# Shaping a nanobody against a carboxylesterase

The target is pimeloyl-ACP methyl ester carboxylesterase from *Amycolatopsis endophytica*.

Target sequence, possibly a single domain: MPVCTTDKSQAVLAAVDSASGKPVVVGHSAACSLAWLAADARPGKIAKAVFVGGFPAVDGRPYADFFELRDGVMPFPGWGPFQGPDSAGLDEQARDAIAAAAVPVPGGVATGVVRLRDERRFDVPVVVVCPEFSPAEAREWVSAGDVPELAKCRHLDYADLDSGHWPMFTRPAELAGLLAGLLAAAAEGVSPGGDAATTP

Starting nanobody, numbered sequentially along the chain: EVQLQASGGGLVQPGGSLRLSCAASGISSRRWIMSWYRQAPGKQREVVATISSDGSTNYQDSVEGRFTISRDMAKNTVYLQMNSLKPEDTAVYFCNAIFRFAPGSNYWGQGTQVTVSS

Backbone model:
Amino acid sequence: MPVCTTDKSQAVLAAVDSASGKPVVVGHSAACSLAWLAADARPGKIAKAVFVGGFPAVDGRPYADFFELRDGVMPFPGWGPFQGPDSAGLDEQARDAIAAAAVPVPGGVATGVVRLRDERRFDVPVVVVCPEFSPAEAREWVSAGDVPELAKCRHLDYADLDSGHWPMFTRPAELAGLLAGLLAAAAEGVSPGGDAATTP
Amino acid sequence: EVQLQASGGGLVQPGGSLRLSCAASGISSRRWIMSWYRQAPGKQREVVATISSDGSTNYQDSVEGRFTISRDMAKNTVYLQMNSLKPEDTAVYFCNAIFRFAPGSNYWGQGTQVTVSS
């Protein structure tokens, strides 16, 4: 069954709505847009948005237009487009696992126009985790207008993670530690009436 | 706003050469991936050559060794040098730019016609 962006967005929102405090939403790559759509829909209920190796969708533009559609879907394009830093540290087994787990994006999802409506999303603190690019590069892209949504964020930080595009495969312990630290920091900012775990 | 202007197409005999140019504006970062695609009549558009931000290149098997993609960062222009042209290279050629770290950042130029015939 093709996975629709609407279905994934509703699952994220349901998780946010059921959380006992202000959750942190984390997205990797294209899923950064799902995290940001959650911040747009629930800006007062999210403690932090974390973008790993990607940036959120631009209002008024297609959700996932990275590759050509084939027979109404956007399949994993193979490794050609990811040569160099993107695939650094991935052996053949890891590459096969990523390709096998890739779900083709339905054309209706890929071409769907993203709508971001609540300006309060820019008050949600954002951290960009920088795997195959550096914090310095990410700052440069934001200031140059390449990532216009983040240029408007009032609280924007960057964290380095020396990895290829898939740190959950190449640097899993380092990624987990970084995310745990971000979760702990967000919990310290939660109202005293909320009880946050000391470990993520 | 990103705009891509492709040029350099034309009619050429088999074995000949052409150089396509893609002038880009609104691209402010080296990390944009630039590609040439082509579309023959009745066929799907297909990637021909890609140049990544680190200068790495990738080619469709049928053009490797004959085509060369290059980028001039000072002129903000991407080129496709096409040598040893064959009739099966006949197509409309399109320039493409992707900032692949953010969705909605995939832009296409208007095509330029390449015709290879006797």
């Amino acid at each position: 069954m093709p996975v629709c962006t609407t279905d994934k967005s509703q699952a994220v929102l349901a998780a946010v709505d059921s959380a006992s405090g202000k959750p942190v939403v984390v997205g990797h790559s294209a899923a950064c847009s799902l995290a940001w759509l959650a911040a747009d829909a629930r800006p007062g209920k999210i403690a932090k948005a974390v973008f790993v190796g990607g940036f959120p969708a631009v209002d008024g533009r297609p959700y996932a237009d990275f590759f050509e559609l084939r027979d109404g879907v956007m399949p994993f394009p193979g490794w050609g487009p990811f040569q160099g830093p993107d695939s650094a540290g991935l052996d053949e087994q890891a590459r096969d696992a990523i390709a096998a787990a890739a779900v083709p994006v339905p054309g209706g999802v890929a071409t769907g126009v993203v709508r971001l409506r609540d300006e309060r999303r820019f008050d949600v603190p954002v951290v960009v985790v920088c795997p195959e690019f550096s914090p310095a590069e990410a700052r440069e892209w934001v200031s140059a207008g390449d990532v216009p949504e983040l240029a408007k964020c009032r609280h924007l930080d960057y964290a380095d993670l020396d990895s290829g595009h898939w740190p959950m495969f190449t640097r899993p312990a380092e990624l987990a530690g970084l995310l745990a630290g971000l979760l702990a920091a967000a919990a310290e900012g939660v109202s005293p009436g909320g009880d946050a775990a000391t470990t993520p | 706003e990103v705009q891509l202007q492709a040029s350099g197409g034309g009619l050429v005999q088999p074995g000949g050469s052409l150089r396509l140019s893609c002038a880009a504006s609104g691209i402010s970062s080296r990390r944009w991936i630039m590609s040439w695609y082509r579309q023959a009549p009745g066929k799907q558009r297909e990637v021909v050559a890609t140049i990544s931000s680190d200068g790495s290149t990738n080619y469709q098997d049928s053009v490797e060794g004959r085509f060369t993609i290059s980028r001039d960062m000072a002129k903000n222009t991407v080129y496709l040098q096409m040598n040893s042209l064959k009739p099966e290279d006949t197509a409309v050629y399109f320039c493409n730019a992707i900032f692949r770290f953010a969705p909605g950042s995939n832009y296409w130029g208007q095509g330029t016609q390449v015709t290879v015939s006797s």

Every structure and outcome here is a computed prediction, with no measured affinity behind it.

## The CDR3 turn

With isoleucine in place of the binder's Pro103 and phenylalanine in place of Gly104, the nanobody likely ranks far below the starting design. Pro103 nestles against the target's Pro56, Ala57 and Phe66, while Gly104's backbone hydrogen-bonds to Arg61, Pro62 and Asp65. The variant cannot be placed reliably, perhaps because this turn needs proline's rigidity or glycine's compactness.

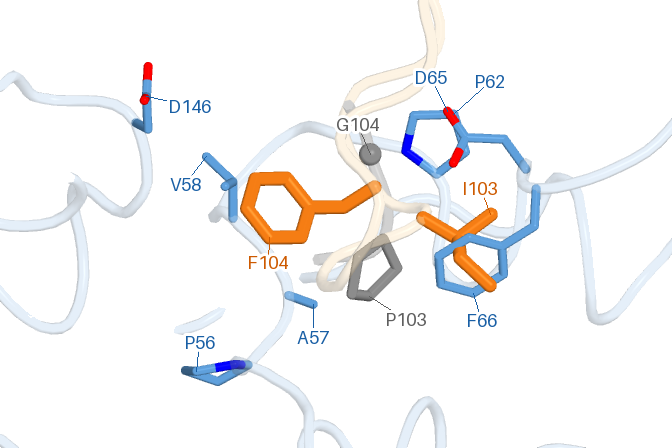
Isoleucine 103 and phenylalanine 104 overlaid on the earlier pose near Pro56, Asp65 and Phe66, with old side chains gray, new ones orange and target residues blue. These views use one predicted model apiece and draw its polar contacts as dashes; a bond that most other predictions lack is treated as absent in the text.

Next come tyrosine in place of Gly104 and tryptophan in place of Asn106, and the predicted effect is strongly unfavorable. Both original residues hydrogen-bond to the target's Arg61 and Asp65. No dependable binding mode emerges, suggesting that this polar patch lacks room for one or both rings.

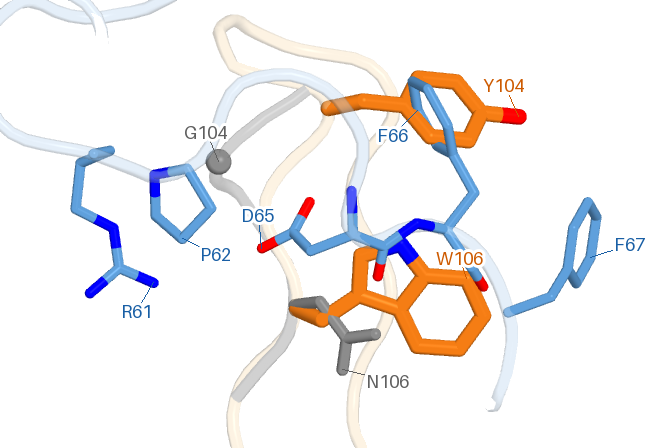
Tyrosine 104 and tryptophan 106 overlaid on the earlier pose beside the target's Arg61 and Asp65.

## CDR1 and the middle of CDR3

The variant with arginine in place of the binder's Ser29 is predicted to bind about as well. Serine's hydrogen bond to the target's Trp141 disappears and arginine finds no lasting partner, so that bond seems dispensable. The starting sequence remains the working design.

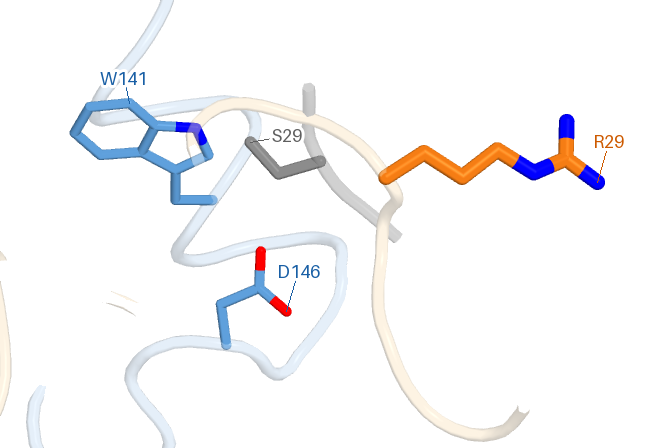
Arginine at binder position 29, with the target's Trp141 and Asp146.

When valine is introduced in place of Ala102, the modelled complex is tighter. Alanine only grazes the target, whereas valine rests against its Phe55 and Val147, plausibly filling a hydrophobic gap. The binder's Arg31 also switches its salt bridge from Glu137 to Asp146, and Pro103 leaves the target's Pro56. Val102 joins the working design.

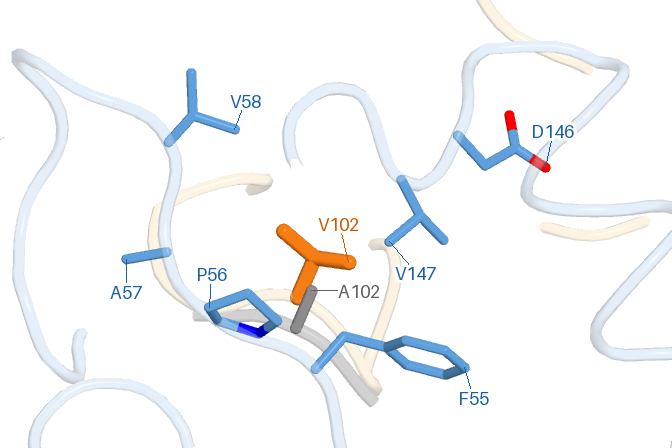
Valine in place of Ala102, near the target's Phe55 and Val147.

Putting proline in place of Val102 makes the expected affinity fall sharply. Valine's fit against the target's Phe55 and Val147 gives way to an uncertain pose. Proline is nonpolar too, but it restricts the backbone and lacks an amide hydrogen, which may distort the loop.

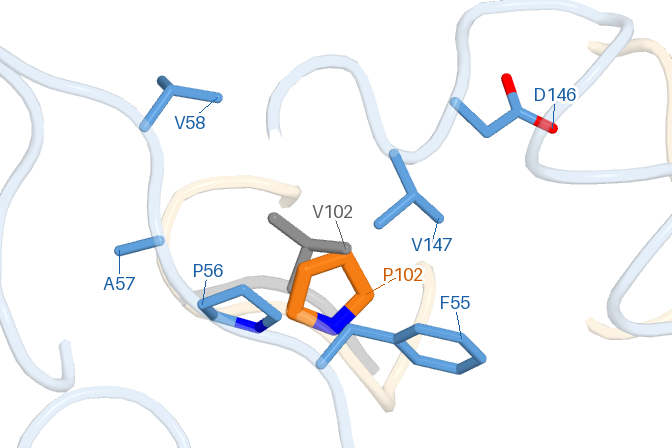
Proline in place of Val102, with the target's Phe55 and Val147.

With isoleucine in place of Val102, the binder likely ranks below the working design. Isoleucine still meets the target's Phe55 and Val147 and also reaches Asp146. However, the binder's Arg31 returns to Glu137, and Trp32 and Phe99 lose contacts with Asp146. The extra carbon appears to crowd a useful acidic partner, so valine stays.

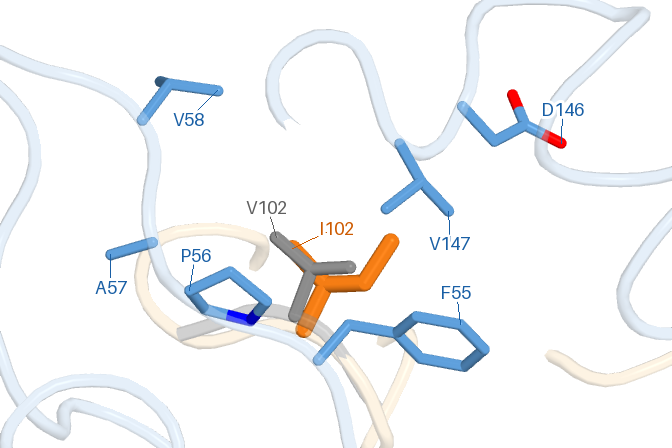
Isoleucine in place of Val102, beside the target's Phe55, Asp146 and Val147.

For tyrosine in place of Phe99, alanine in place of Val102 and arginine in place of Tyr107, the computed verdict is strongly unfavorable. The originals lie against the target's Trp141 and Asp146, Phe55 and Val147, and Arg61, respectively, and the variant has no convincing placement. Alanine gives back an earlier gain and arginine may repel Arg61, though the blame cannot be divided.

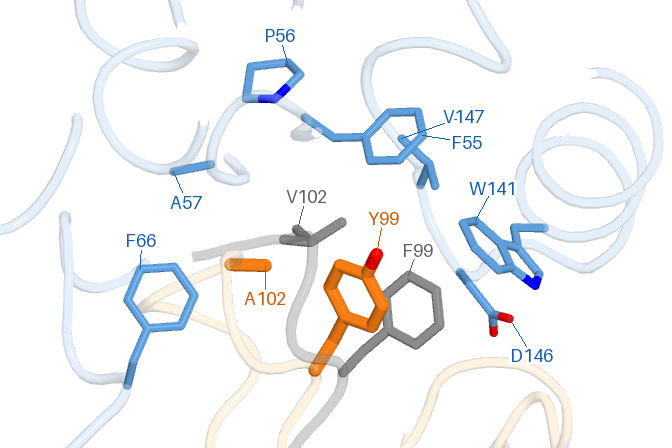
Tyrosine 99 and alanine 102 overlaid on the earlier pose near the target's Phe55, Trp141 and Val147.

## Around the target's Phe55 and Glu132

The variant with methionine in place of Ile98 and tyrosine in place of Phe101 is predicted to bind better. Tyrosine keeps phenylalanine's backbone hydrogen bond to the target's Phe55 and its seat among Phe55, Glu132, Phe133 and Trp141, and adds a hydrogen bond to Glu132. A hydroxyl-bearing ring suits such an aromatic site with an acidic edge.

Met98 brushes the target's Phe66, where isoleucine made no lasting contact, and Pro103 gains a backbone hydrogen bond to Val58. This step cannot separate the swaps, and both are carried forward.

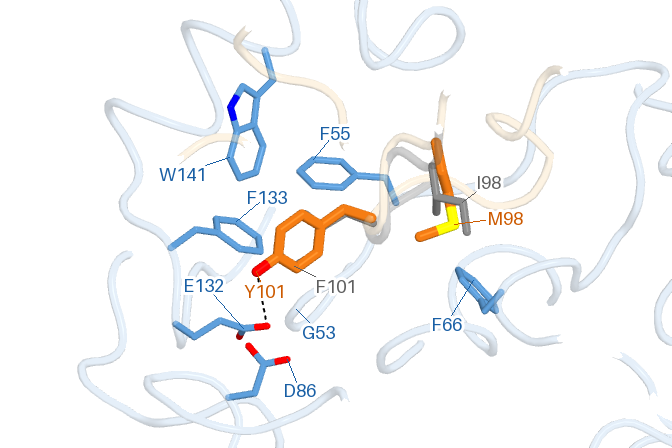
Tyrosine 101 and methionine 98, with the target's Phe55, Phe66, Glu132 and Trp141.

When methionine goes in place of Tyr101, valine in place of Pro103 and arginine in place of Tyr107, the modelled complex is much weaker. Its arrangement is too uncertain to read. The swaps remove the ring beside the target's Phe133, the proline against Phe66 and the ring against Arg61, and any of these losses could matter.

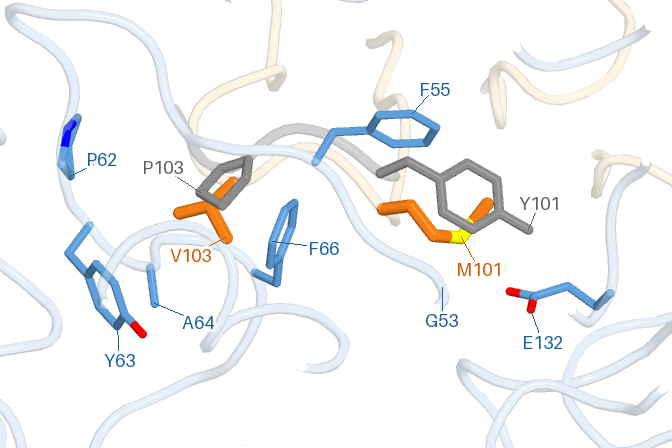
Valine 103 and methionine 101, with the target's Phe55, Phe66 and Glu132.

With arginine in place of Trp32, threonine in place of Ser52 and phenylalanine in place of Tyr101, predicted affinity falls. Arginine trades tryptophan's hydrogen bond and close fit with the target's Asp146 for a salt bridge, and position 52 stays out of contact. Phenylalanine loses the hydrogen bond to Glu132, and the binder's Arg30 loses its salt bridge to Glu140. New charge pairs, including framework Arg45 with the target's Glu68, apparently do not compensate.

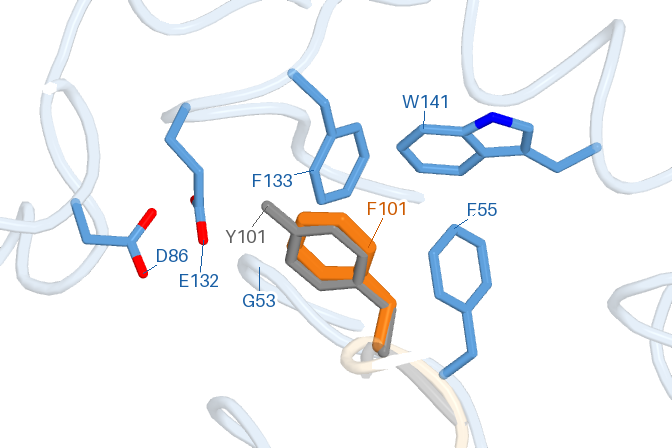
Phenylalanine in place of Tyr101, among the target's Phe55, Glu132, Phe133 and Trp141.

With leucine in place of Trp32 and valine in place of both Tyr101 and Asn106, the binder likely ranks below the working design. Leucine lets go of the target's Asp146, and Val101 keeps the aromatic neighbors but loses Glu132. Val106 exchanges hydrogen bonds to Arg61 and Asp65 for nonpolar contact with Asp65 and Phe66. The whole pose shifts, suggesting that the lost polar contacts help position it.

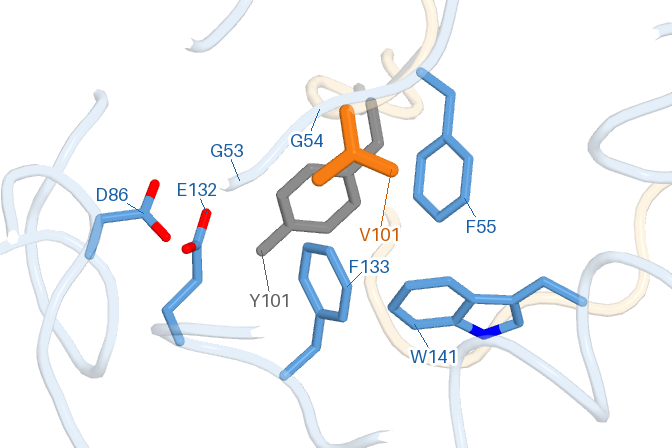
Valine in place of Tyr101, with the target's Phe55, Glu132, Phe133 and Trp141.

## The turn and the periphery

Arginine in place of Gly104 is assessed alone, and the prediction is strongly unfavorable. Glycine's backbone hydrogen-bonds to the target's Arg61 and Asp65, whereas the variant finds no trustworthy pose. Like the aromatic swaps here, this suggests a need for glycine's small size or backbone freedom.

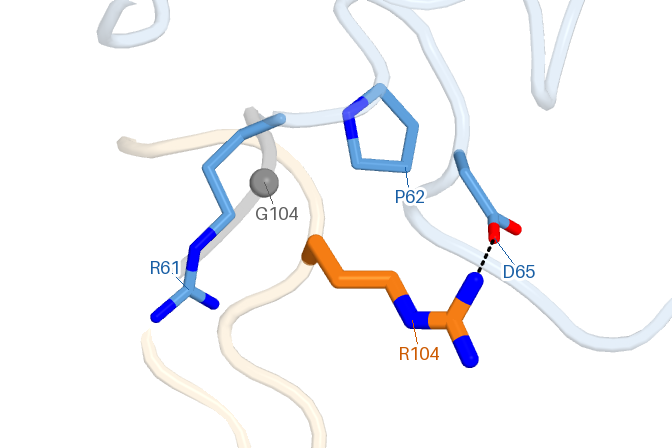
Arginine in place of Gly104, near the target's Arg61, Pro62 and Asp65.

The variant with valine in place of the binder's Ser29, proline in place of Ser53 and alanine in place of Ser105 is expected to bind better. Positions 29 and 53 make no lasting contact before or after. Ala105 skims the target's Val58, dropping serine's faint contacts with Asp65 and Asp146, and the binder's Arg100 regains a salt bridge to Glu132. These contacts do little to explain the gain or assign it to one swap. All three enter the working design.

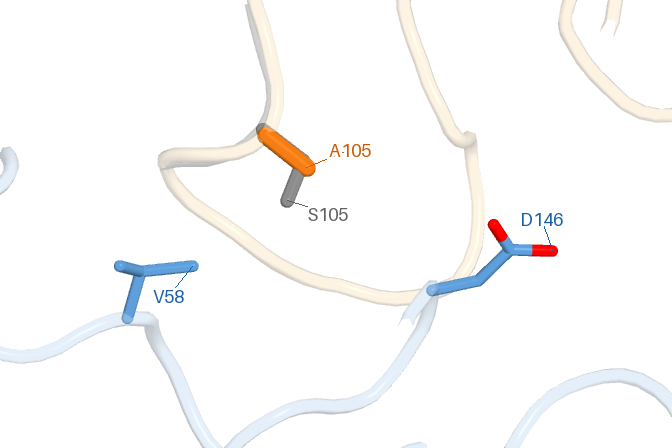
Alanine in place of Ser105, near the target's Val58 and Asp146.

When tryptophan is introduced in place of Pro103, the computed complex is weaker. The large ring reaches the target's Ser29, Ala30 and Ala64 and keeps Phe66, but proline's contacts with Ala57 and Val58 vanish. The binder's Arg100 and Tyr101 also lose their polar links to Glu132, and Gly104 its bond to Asp65. The new reach seems to cost the rest of the loop its fit.

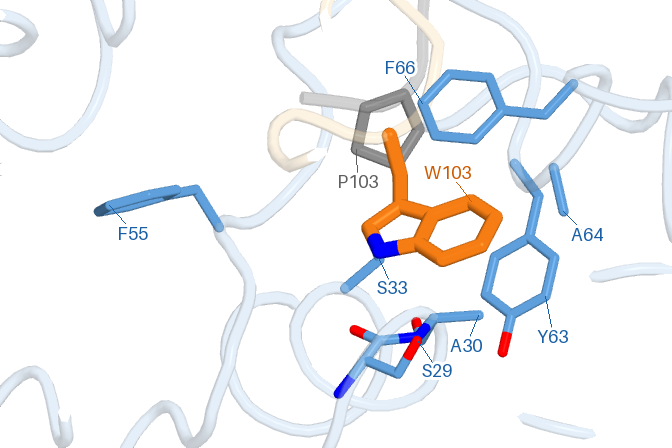
Tryptophan in place of Pro103, among the target's Ser29, Ala30, Ala64 and Phe66.

## The binder's aromatic residues and their neighbors

With tyrosine in place of Trp32, threonine in place of Ser52 and phenylalanine in place of Tyr101, the expected affinity falls. Tyr32 reproduces tryptophan's contacts with the target's Asp146, and Thr52 remains uninvolved. The binder's Arg31 even gains a salt bridge to Glu140. The visible loss, and so the likeliest cause, is Tyr101's hydrogen bond to Glu132.

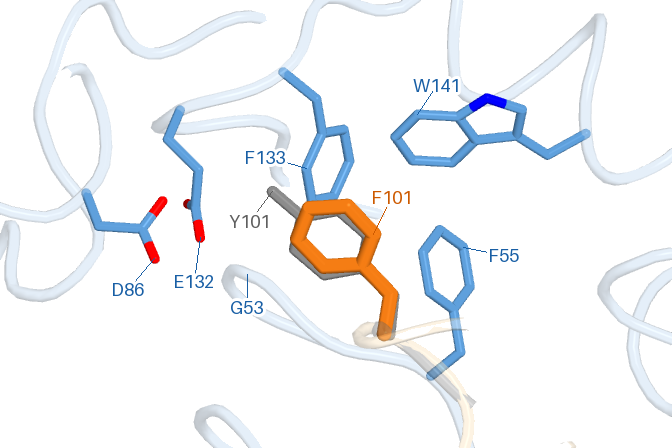
Phenylalanine in place of Tyr101, beside the target's Glu132 and Phe133.

With phenylalanine in place of Tyr101, asparagine in place of Pro103 and aspartate in place of Gly104, the binder likely ranks far below the working design. Asn103 hydrogen-bonds to the target's Ala30, Ser33, Tyr63 and Asp65, and Asp104 forms a salt bridge with Arg61. Yet the bonds from position 101 to Glu132 and from 104 to Asp65 are gone. The new contacts may not repay the cost of burying polar groups and reshaping the turn.

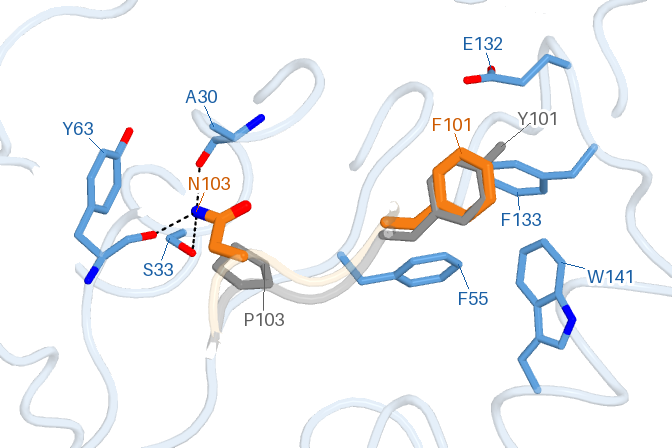
Asparagine 103 and phenylalanine 101, with the target's Ser33, Tyr63 and Glu132.

For phenylalanine in place of Tyr101 on its own, the predicted effect is unfavorable. The ring keeps its neighbors and the backbone keeps its bond to the target's Phe55, so only the hydrogen bond to Glu132 is lost. This isolates the hydroxyl's value and suggests that it contributed to the earlier gain alongside Met98.

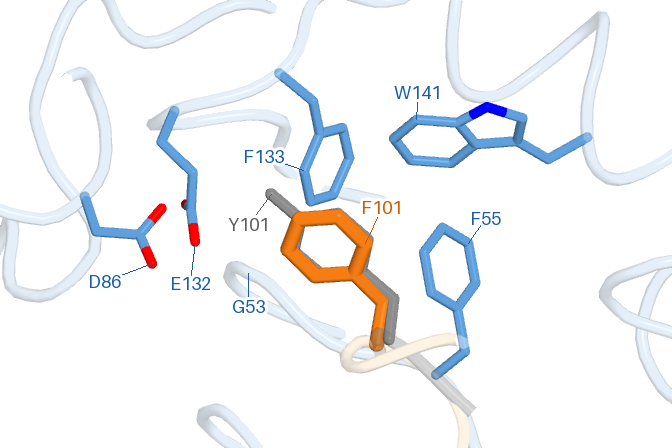
Phenylalanine in place of Tyr101, with the target's Phe55, Glu132 and Trp141.

The variant with lysine in place of Arg30, tyrosine in place of Phe99 and threonine in place of Pro103 is predicted to bind far worse. Lysine drops arginine's salt bridge to the target's Glu140. Tyr99 adds a hydrogen bond to Asp146, and Thr103 bonds to Ser33, Ala57 and Tyr63 instead of Val58. Meanwhile, the binder's Arg100 and Tyr101 lose their polar links to Glu132, which may outweigh these additions.

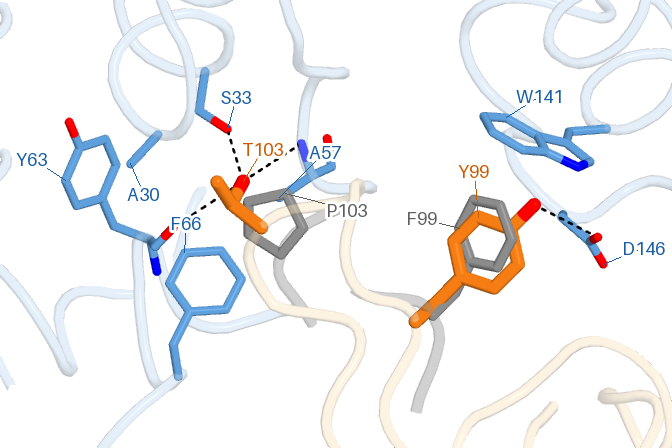
Threonine 103 and tyrosine 99, with the target's Ser33, Tyr63, Trp141 and Asp146.

## The whole interface

The best design carries Val29, Pro53, Met98, Tyr101, Val102 and Ala105. It is predicted to bind far better than the start, with moderate confidence in its modelled interface.

Final sequence: EVQLQASGGGLVQPGGSLRLSCAASGISVRRWIMSWYRQAPGKQREVVATISPDGSTNYQDSVEGRFTISRDMAKNTVYLQMNSLKPEDTAVYFCNAMFRYVPGANYWGQGTQVTVSS

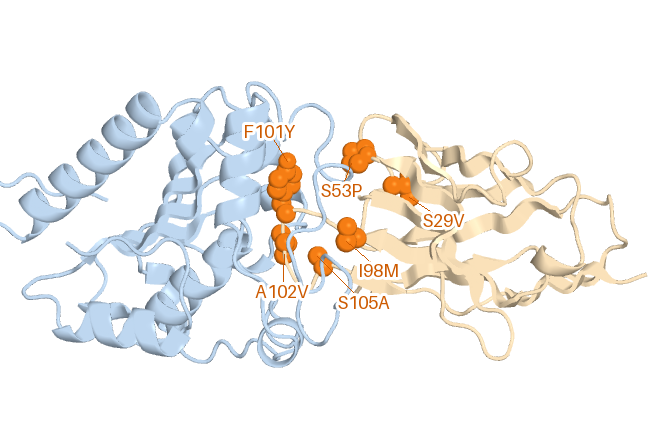
The final complex, with the target pale blue, the binder pale orange and side chains that differ from the start as orange spheres.

The predictions favor a CDR3 with tyrosine at 101, its ring among the target's Phe55, Phe133 and Trp141 and its hydroxyl available to Glu132. Position 102 wants a modest hydrophobic side chain against Phe55 and Val147, with valine beating alanine, isoleucine and proline. Pro103 and Gly104 are best left alone, since every variant changing either fares worse.

Around this core, the models favor arginines at binder positions 30, 31 and 100, facing the target's Glu140, Asp146, and Asp86 with Glu132, respectively. They also retain aromatic rings at 32 and 99 by Asp146, and Asn106 and Tyr107 by Arg61, though none of these is tested alone. What they disfavor is bulk in the turn, crowding of Asp146, and new contacts bought at the expense of those to Glu132.